Antibody variants against an XRE family transcriptional regulator

A phenylalanine on a helix rich in glutamates stands out in the largely polar site considered here, on an XRE family transcriptional regulator from Chloroflexota. The sequence may be a single domain of that protein, and the binder is an antibody Fv.

Target sequence: MRARLTERETNDLVFELEERKYGRRFTSMELAQKANVSLDDVNRVENQIPIEDAQVVGRIARALGVRPELLRKIAGCEEMSNDELNQLHACLRQPEGEAAPECAQIGLG

Starting design: VH: EVQLVESGGGLVRPGRSLRLSCTVSGFTPNFPAMSWVRQAPGKGLEWISFIRSKSDGGTKEYAASVKGRFTISRDDSKNIAYLQMNSLKTEDTAVYYCTRDEKFRGSDYYYYYMYVWGQGTTVTVSS VL: DIQMTQSPSSLSASVGDRVTITCRTSQDIGYILAWYQQKPGKAPKLLIFDAASLRTGVPSRFSGSGSGTVFTLTISSLQPEDFAAYYCQQAYNFPWTFGQGTRLEIK

Predicted complex (target, then binder):
Amino acid sequence: MRARLTERETNDLVFELEERKYGRRFTSMELAQKANVSLDDVNRVENQIPIEDAQVVGRIARALGVRPELLRKIAGCEEMSNDELNQLHACLRQPEGEAAPECAQIGLG
Amino acid sequence: EVQLVESGGGLVRPGRSLRLSCTVSGFTPNFPAMSWVRQAPGKGLEWISFIRSKSDGGTKEYAASVKGRFTISRDDSKNIAYLQMNSLKTEDTAVYYCTRDEKFRGSDYYYYYMYVWGQGTTVTVSS
Amino acid sequence: DIQMTQSPSSLSASVGDRVTITCRTSQDIGYILAWYQQKPGKAPKLLIFDAASLRTGVPSRFSGSGSGTVFTLTISSLQPEDFAAYYCQQAYNFPWTFGQGTRLEIK
Repeated sequence: MRARLTERETNDLVFELEERKYGRRFTSMELAQKANVSLDDVNRVENQIPIEDAQVVGRIARALGVRPELLRKIAGCEEMSNDELNQLHACLRQPEGEAAPECAQIGLG
Repeated sequence: EVQLVESGGGLVRPGRSLRLSCTVSGFTPNFPAMSWVRQAPGKGLEWISFIRSKSDGGTKEYAASVKGRFTISRDDSKNIAYLQMNSLKTEDTAVYYCTRDEKFRGSDYYYYYMYVWGQGTTVTVSS
Repeated sequence: DIQMTQSPSSLSASVGDRVTITCRTSQDIGYILAWYQQKPGKAPKLLIFDAASLRTGVPSRFSGSGSGTVFTLTISSLQPEDFAAYYCQQAYNFPWTFGQGTRLEIK
């Protein structure tokens, strides 16, 4: 089944990505600084609003340790299958640097 | 692009009731926090009510000027926010705007800004 | 409640002028302050949030600064389309409150 993530699912995944990569959650300002983008750009991800500038998407994706394609799904702007979501959750439980090859296939770095 | 359209304004007598609607259209993968803001003729802006997203518990806030008389609500299946206005007074005469409020993360709290505004609907309360 | 005081209440300026509007708050609100522009007969538009963050699509001649209790909105080179009312708004605590507004008129 394919569906867009809810606002809460997006927010929780962004926190989980931040925790995995950096060991803590960020404020919106801190994520914007880390990604070298505007606060308005970060706000669009967190509020599930599409970002048209591919460079901005790429910077935020790099800051969160995901490919741009996965970021669009995490932000609820594209649909994600139940299989993809289940695989993402499974991959997020693995330590950074020890993730199985299939985690890279879904876009987790 | 997200657009907000208010409706339900009109001329009413003091003591009566009126319900405003705010319809959200365009790309909107969720139905976020919403506010109502009013502006009396020739006056400034007054925030009057706020409702959180369903994901955040749908809790409500009111300005003292309307608390007990006005009720904000939401219908997530239709992407509509409402403002039920009871016991209307002449002081409630204003243009009423709805807003889509976008959420930001602080250190251990969320806060909001009114990012998208509707065009407004006019309520006139007079005898 | 947090009281918001804008100065000046109105001003006249020429195209090309640098314009500054000040917003003072009755208590420390950190950086959680927004600036709105409202043209006659239109809804307000959010220009700046978090005191200094420019919303996408807002011209770079607009800037904001300040923290705590004193904030400023600056237009570095006034354009004809900048005639409007300007409002500051704190989003720190409920009830959210606006300044009384500043009306900007061109000479």

All structures and binding outcomes here are predicted by computation, and none has been measured. Residues are numbered sequentially along each chain rather than by an antibody scheme, and those of the binder are labelled heavy or light. Each variant is built on and compared with the reference, meaning the best design so far.

In the starting design, heavy Arg105 of CDR-H3 lies against target Phe15 and forms salt bridges with target Glu18 and Glu46. The heavy residues just before it meet target Glu7, Leu39, Asn43 and Asn47. CDR-H1 and CDR-H2 also reach target Glu7, while the light chain covers target Leu39 and Asp40.

Variant 1. Heavy Asn30Asp with light Arg55Asn makes predicted binding far weaker. In the reference, heavy Asn30 in CDR-H1 hydrogen-bonds to target Glu7 and Gln48, whereas light Arg55 in CDR-L2 only grazes target Asp40. The variant cannot be placed reliably on the target, so its contacts are unknown. A new carboxylate beside target Glu7 is a plausible cause, but the effects of the two replacements cannot be separated.

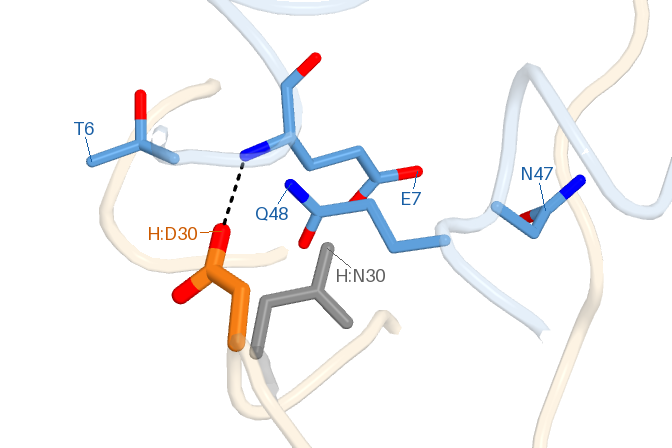
The heavy Asn30Asp replacement, with the old side chain in gray, the new one in orange, and target Thr6, Glu7, Asn47 and Gln48 in blue. Dashes in these pictures mark polar contacts in a single prediction; the text follows the consensus of the predictions, so the two can differ.

Variant 2. With heavy Glu102Asp, predicted binding is stronger, and this variant becomes the reference. The original CDR-H3 glutamate hydrogen-bonds to target Asn43 and rests against Asn47. Aspartate keeps both contacts and also packs against Asn43, while heavy Tyr115 shifts its packing from target Asp40 to Asn43. Since the charge is unchanged, the likely advantage is that a shorter side chain fits better against these asparagines.

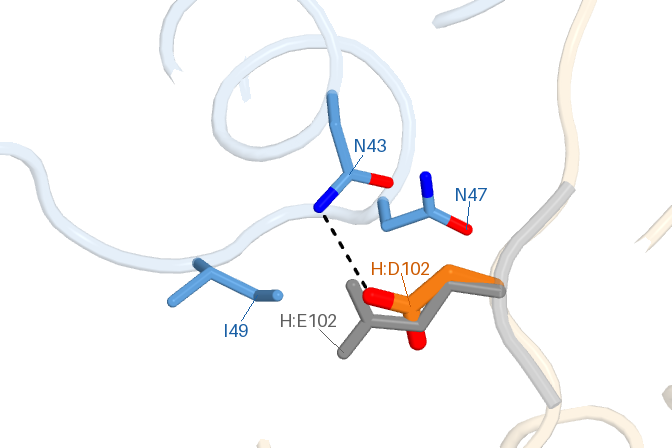
Heavy Glu102Asp beside target Asn43, Asn47 and Ile49.

Variant 3. Heavy Lys103Met gives weaker predicted binding and is not kept. This CDR-H3 lysine lies along target Glu7, forms a salt bridge with it and hydrogen-bonds to target Asn11. Methionine retains only the backbone hydrogen bond to target Asn47. New packing appears elsewhere, including heavy Arg105 and Tyr110 against target Asn11, but it apparently does not make up for losing the charged amino group.

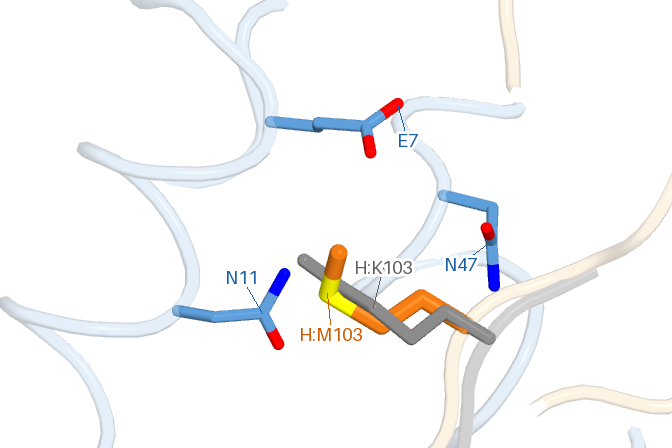
Heavy Lys103Met with target Glu7, Asn11 and Asn47.

Variant 4. After light Tyr31Arg, predicted binding is weaker, so the tyrosine stays. Its ring, in CDR-L1, rests on target Met29, whereas arginine finds no lasting partner. Light Asp50 also loses touch with that methionine, and heavy Lys103 loses its hydrogen bond to target Asn11. An aromatic face probably suits the nonpolar methionine better than a flexible, charged side chain does.

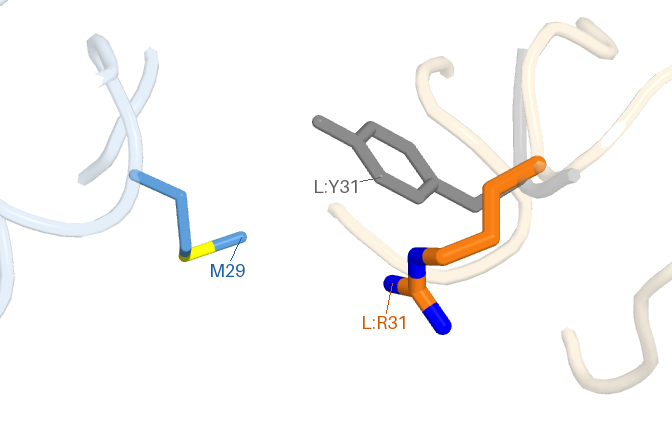
Light Tyr31Arg next to target Met29.

Variant 5. Heavy Ser55Lys leads to much weaker predicted binding, and the reference stands. The serine, in CDR-H2, hydrogen-bonds to the backbone of target Arg8. With lysine, no dependable model of the complex emerges. A position so close to the target's main chain may need a small hydroxyl side chain and have little room for a long one.

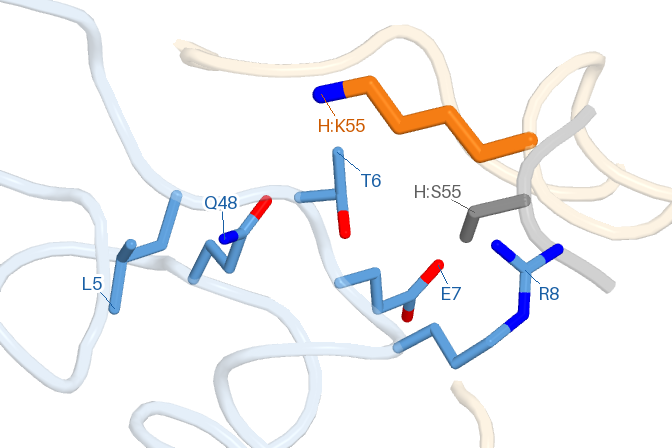
Heavy Ser55Lys near target Leu5, Thr6, Glu7, Arg8 and Gln48.

Variant 6. When heavy Ser53Met and heavy Asp102Tyr are combined, predicted binding is far weaker, and both are dropped. In the reference, heavy Ser53 in CDR-H2 hydrogen-bonds to target Glu7, and heavy Asp102 hydrogen-bonds to target Asn43 while fitting against it and Asn47. The variant's position on the target is too uncertain to read contacts from. Both replacements put bulk where a small polar group sits, and either could be responsible.

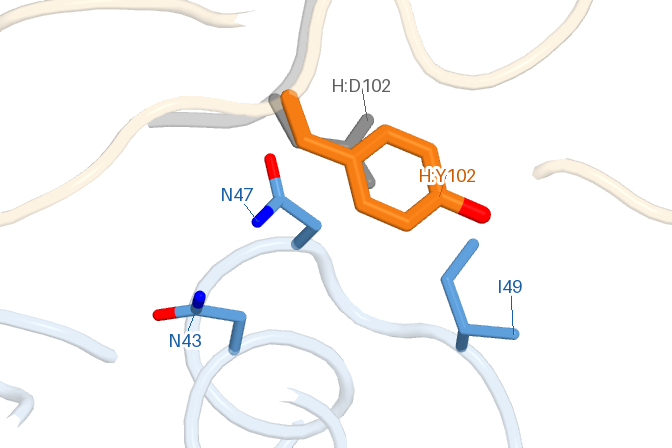
Heavy Asp102Tyr with target Asn43, Asn47 and Ile49.

Variant 7. Heavy Phe31Leu together with heavy Phe104Ile makes predicted binding far stronger, and both enter the reference. Heavy position 31, in CDR-H1, has no persistent target contact with either side chain. In CDR-H3, heavy Phe104 touches target Leu39 and Asn43, while isoleucine touches only Asn43. Elsewhere, heavy Pro29 gains packing against target Arg4, heavy Arg100 meets target Ile49, and heavy Arg105 hydrogen-bonds to the backbone of target Asn11. Against this, heavy Asp102 lets go of target Asn43, and heavy Arg105 stops packing against target Glu46. These exchanges do not readily explain so large a gain. The smaller side chains may let the loops settle differently, but neither replacement can be credited alone.

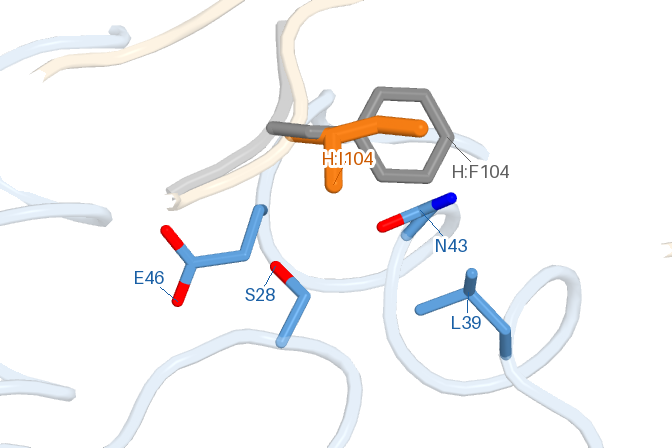
Heavy Phe104Ile among target Ser28, Leu39, Asn43 and Glu46.

Variant 8. For heavy Asn30Phe, predicted binding is weaker, and asparagine is retained. In the current reference, it hydrogen-bonds to target Gln48 and the backbone of Leu5, and lies against Thr6. Phenylalanine instead leans on target Glu7 and Gln48 without hydrogen bonding. This polar patch seems to prefer a neutral amide that can donate hydrogen bonds, a reading that also fits the aspartate in variant 1.

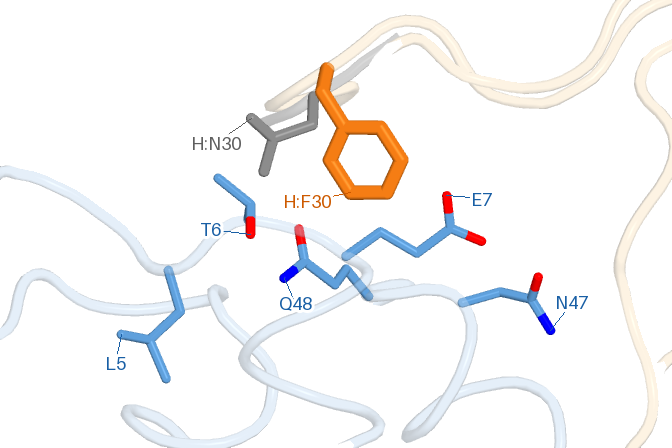
Heavy Asn30Phe with target Leu5, Thr6, Glu7, Asn47 and Gln48.

Variant 9. Heavy Ser55Leu leaves predicted binding far weaker and is set aside. It removes the hydroxyl from a residue that hydrogen-bonds to the backbone of target Arg8, and the variant has no trustworthy placement on the target. Because neutral leucine fares poorly just as lysine does, added size or the missing hydroxyl is a likelier explanation than charge.

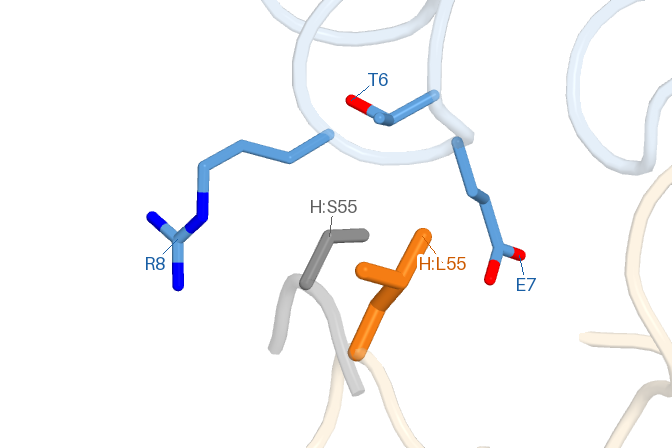
Heavy Ser55Leu beside target Thr6, Glu7 and Arg8.

Variant 10. The pair heavy Pro32Arg and heavy Ser53Thr yields much weaker predicted binding and is not adopted. Heavy Pro32 in CDR-H1 only brushes target Glu7, and the arginine replacing it gains a hydrogen bond to target Gln48. However, heavy Asn30 loses its own bonds to target Gln48 and Leu5, and heavy Thr53 fails to reproduce the serine's bond to target Glu7. The new contact may come at the expense of an established network, although each replacement's share is unknown.

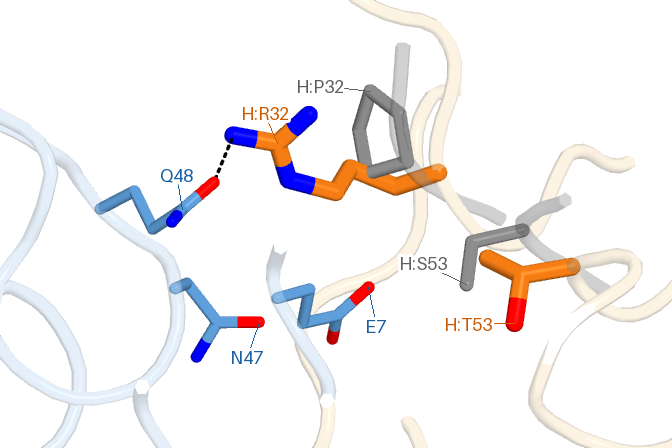
Heavy Pro32Arg and heavy Ser53Thr with target Glu7, Asn47 and Gln48.

Variant 11. With heavy Pro32Ser and heavy Ser53Gly, predicted binding is again far weaker, leaving the reference unchanged. Heavy Ser32 makes only glancing contact with target Glu7 and Asn47, and glycine gives up the hydrogen bond to Glu7. Heavy Asn30 loses its bond to target Leu5, while target Arg8 loses both its backbone bond with heavy Ser55 and a salt bridge with heavy Asp56. Removing proline and adding glycine both free the backbone, which may loosen the two loops.

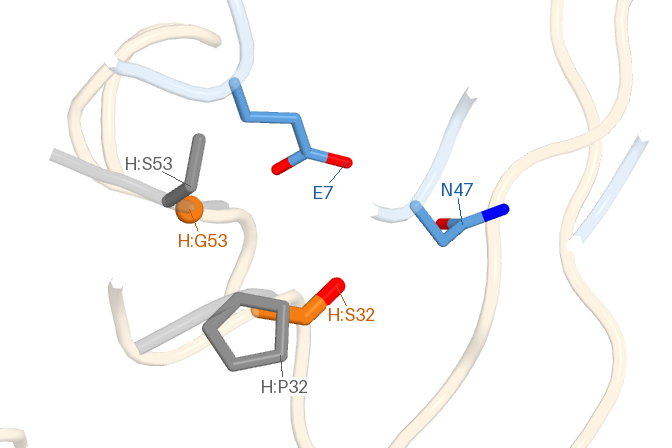
Heavy Pro32Ser and heavy Ser53Gly near target Glu7 and Asn47.

Variant 12. Heavy Lys103His makes predicted binding much weaker, so lysine remains. Histidine still touches target Glu7 and hydrogen-bonds to Asn11, and it adds a side-chain bond to Asn47. The salt bridge to Glu7 disappears, however, as does the packing of heavy Ile104 against target Asn43. Taken with the methionine result, this suggests that a flexible, positively charged side chain is worth more here than extra neutral contacts.

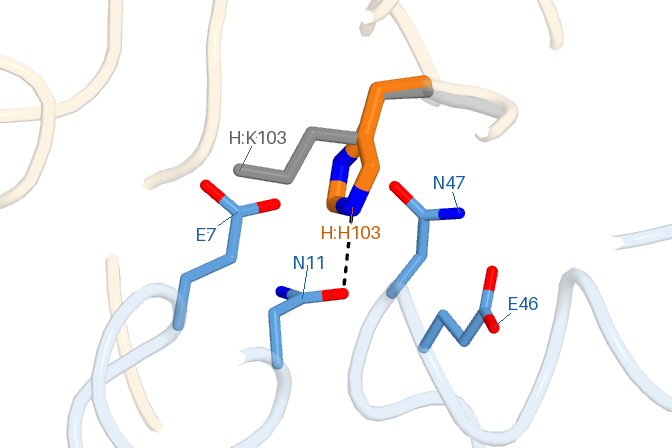
Heavy Lys103His among target Glu7, Asn11, Glu46 and Asn47.

Variant 13. Combining heavy Ser55Glu with light Ser53Phe gives far weaker predicted binding, and neither is carried forward. Glutamate lies against target Thr6 and Arg8 but lacks the serine's hydrogen bond to the Arg8 backbone. In CDR-L2, phenylalanine turns a marginal contact with target Met29 and Leu39 into fuller packing. Heavy Lys103 and Arg105 both lose hydrogen bonds to target Asn11. The earlier results at heavy position 55 make glutamate the likelier cause, but the light replacement is not tested alone.

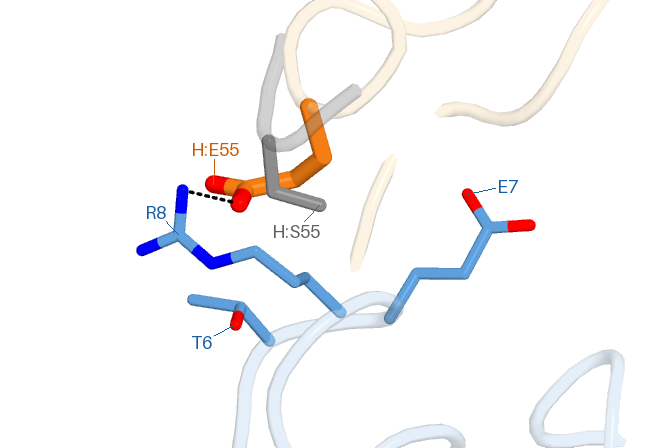
Heavy Ser55Glu next to target Thr6, Glu7 and Arg8.

Variant 14. Heavy Asp102Thr brings stronger predicted binding and becomes part of the reference. By this stage, the aspartate only rests against target Asn47. Threonine keeps that contact and restores hydrogen bonding and packing with target Asn43. Heavy Arg105 gains packing against target Ser28 and Glu46, and heavy Tyr115 against target Asp40, although the hydrogen bonds from heavy Lys103 and Arg105 to target Asn11 are lost. The position appears to suit a short polar side chain, with no need for negative charge.

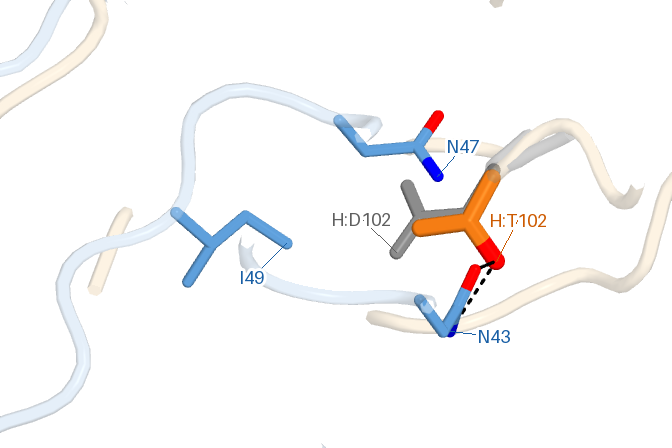
Heavy Asp102Thr beside target Asn43, Asn47 and Ile49.

Variant 15. With heavy Arg105Phe, predicted binding is about the same, and the reference keeps arginine. Phenylalanine gives up the salt bridges to target Glu18 and Glu46 and the hydrogen bond to the Phe26 backbone. It packs against target Asn11, Phe15 and Glu46, and its main chain preserves the hydrogen bonds to target Ser28. Heavy Lys103 also regains its bond to target Asn11. Packing and backbone pairing may therefore matter more here than the conspicuous salt bridges.

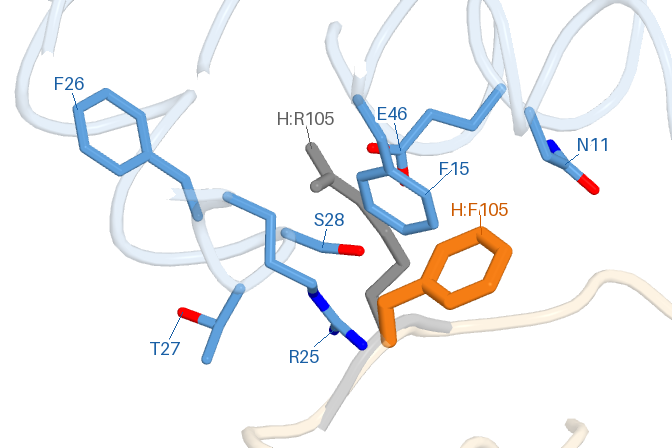
Heavy Arg105Phe with target Asn11, Phe15, Phe26, Thr27, Ser28 and Glu46.

The best design overall is variant 14, which differs from the start by heavy Phe31Leu, Glu102Thr and Phe104Ile. Its predicted binding is far stronger than that of the starting design, and its interface is modelled with confidence.

Final design: VH: EVQLVESGGGLVRPGRSLRLSCTVSGFTPNLPAMSWVRQAPGKGLEWISFIRSKSDGGTKEYAASVKGRFTISRDDSKNIAYLQMNSLKTEDTAVYYCTRDTKIRGSDYYYYYMYVWGQGTTVTVSS VL: DIQMTQSPSSLSASVGDRVTITCRTSQDIGYILAWYQQKPGKAPKLLIFDAASLRTGVPSRFSGSGSGTVFTLTISSLQPEDFAAYYCQQAYNFPWTFGQGTRLEIK

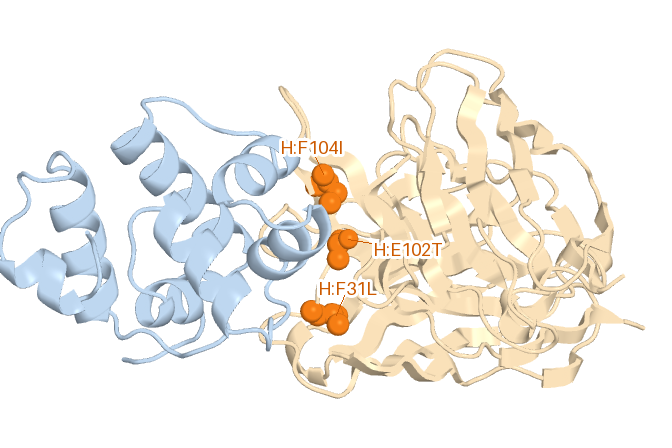
The whole final complex, with the target in pale blue, the binder in pale orange and the side chains that differ from the start as orange spheres.

The predictions favor an interface centered on CDR-H3, with a short polar residue at heavy 102 facing target Asn43 and Asn47, threonine being the best tried. They favor heavy Leu31 and Ile104 as a pair over the original phenylalanines. At heavy 103, lysine outperforms methionine and histidine, even though the final model shows only its backbone bond to target Asn47. Heavy 105 accepts arginine or phenylalanine, both of which cover target Phe15 and bond through their main chain to Ser28.

Along target Leu5 to Arg8, the predictions favor compact hydrogen-bonding side chains: heavy Asn30, heavy Ser55 and, on evidence from paired replacements only, heavy Ser53 with Pro32 left in place. On the light chain, Tyr31 is preferred to arginine, while light Phe49, Asp50, Ser53 and Thr56 cover target Leu39 and Asp40. The changes to avoid are larger side chains at heavy 55, loss of the positive charge at heavy 103, and bulk that displaces hydrogen bonds to the target's backbone.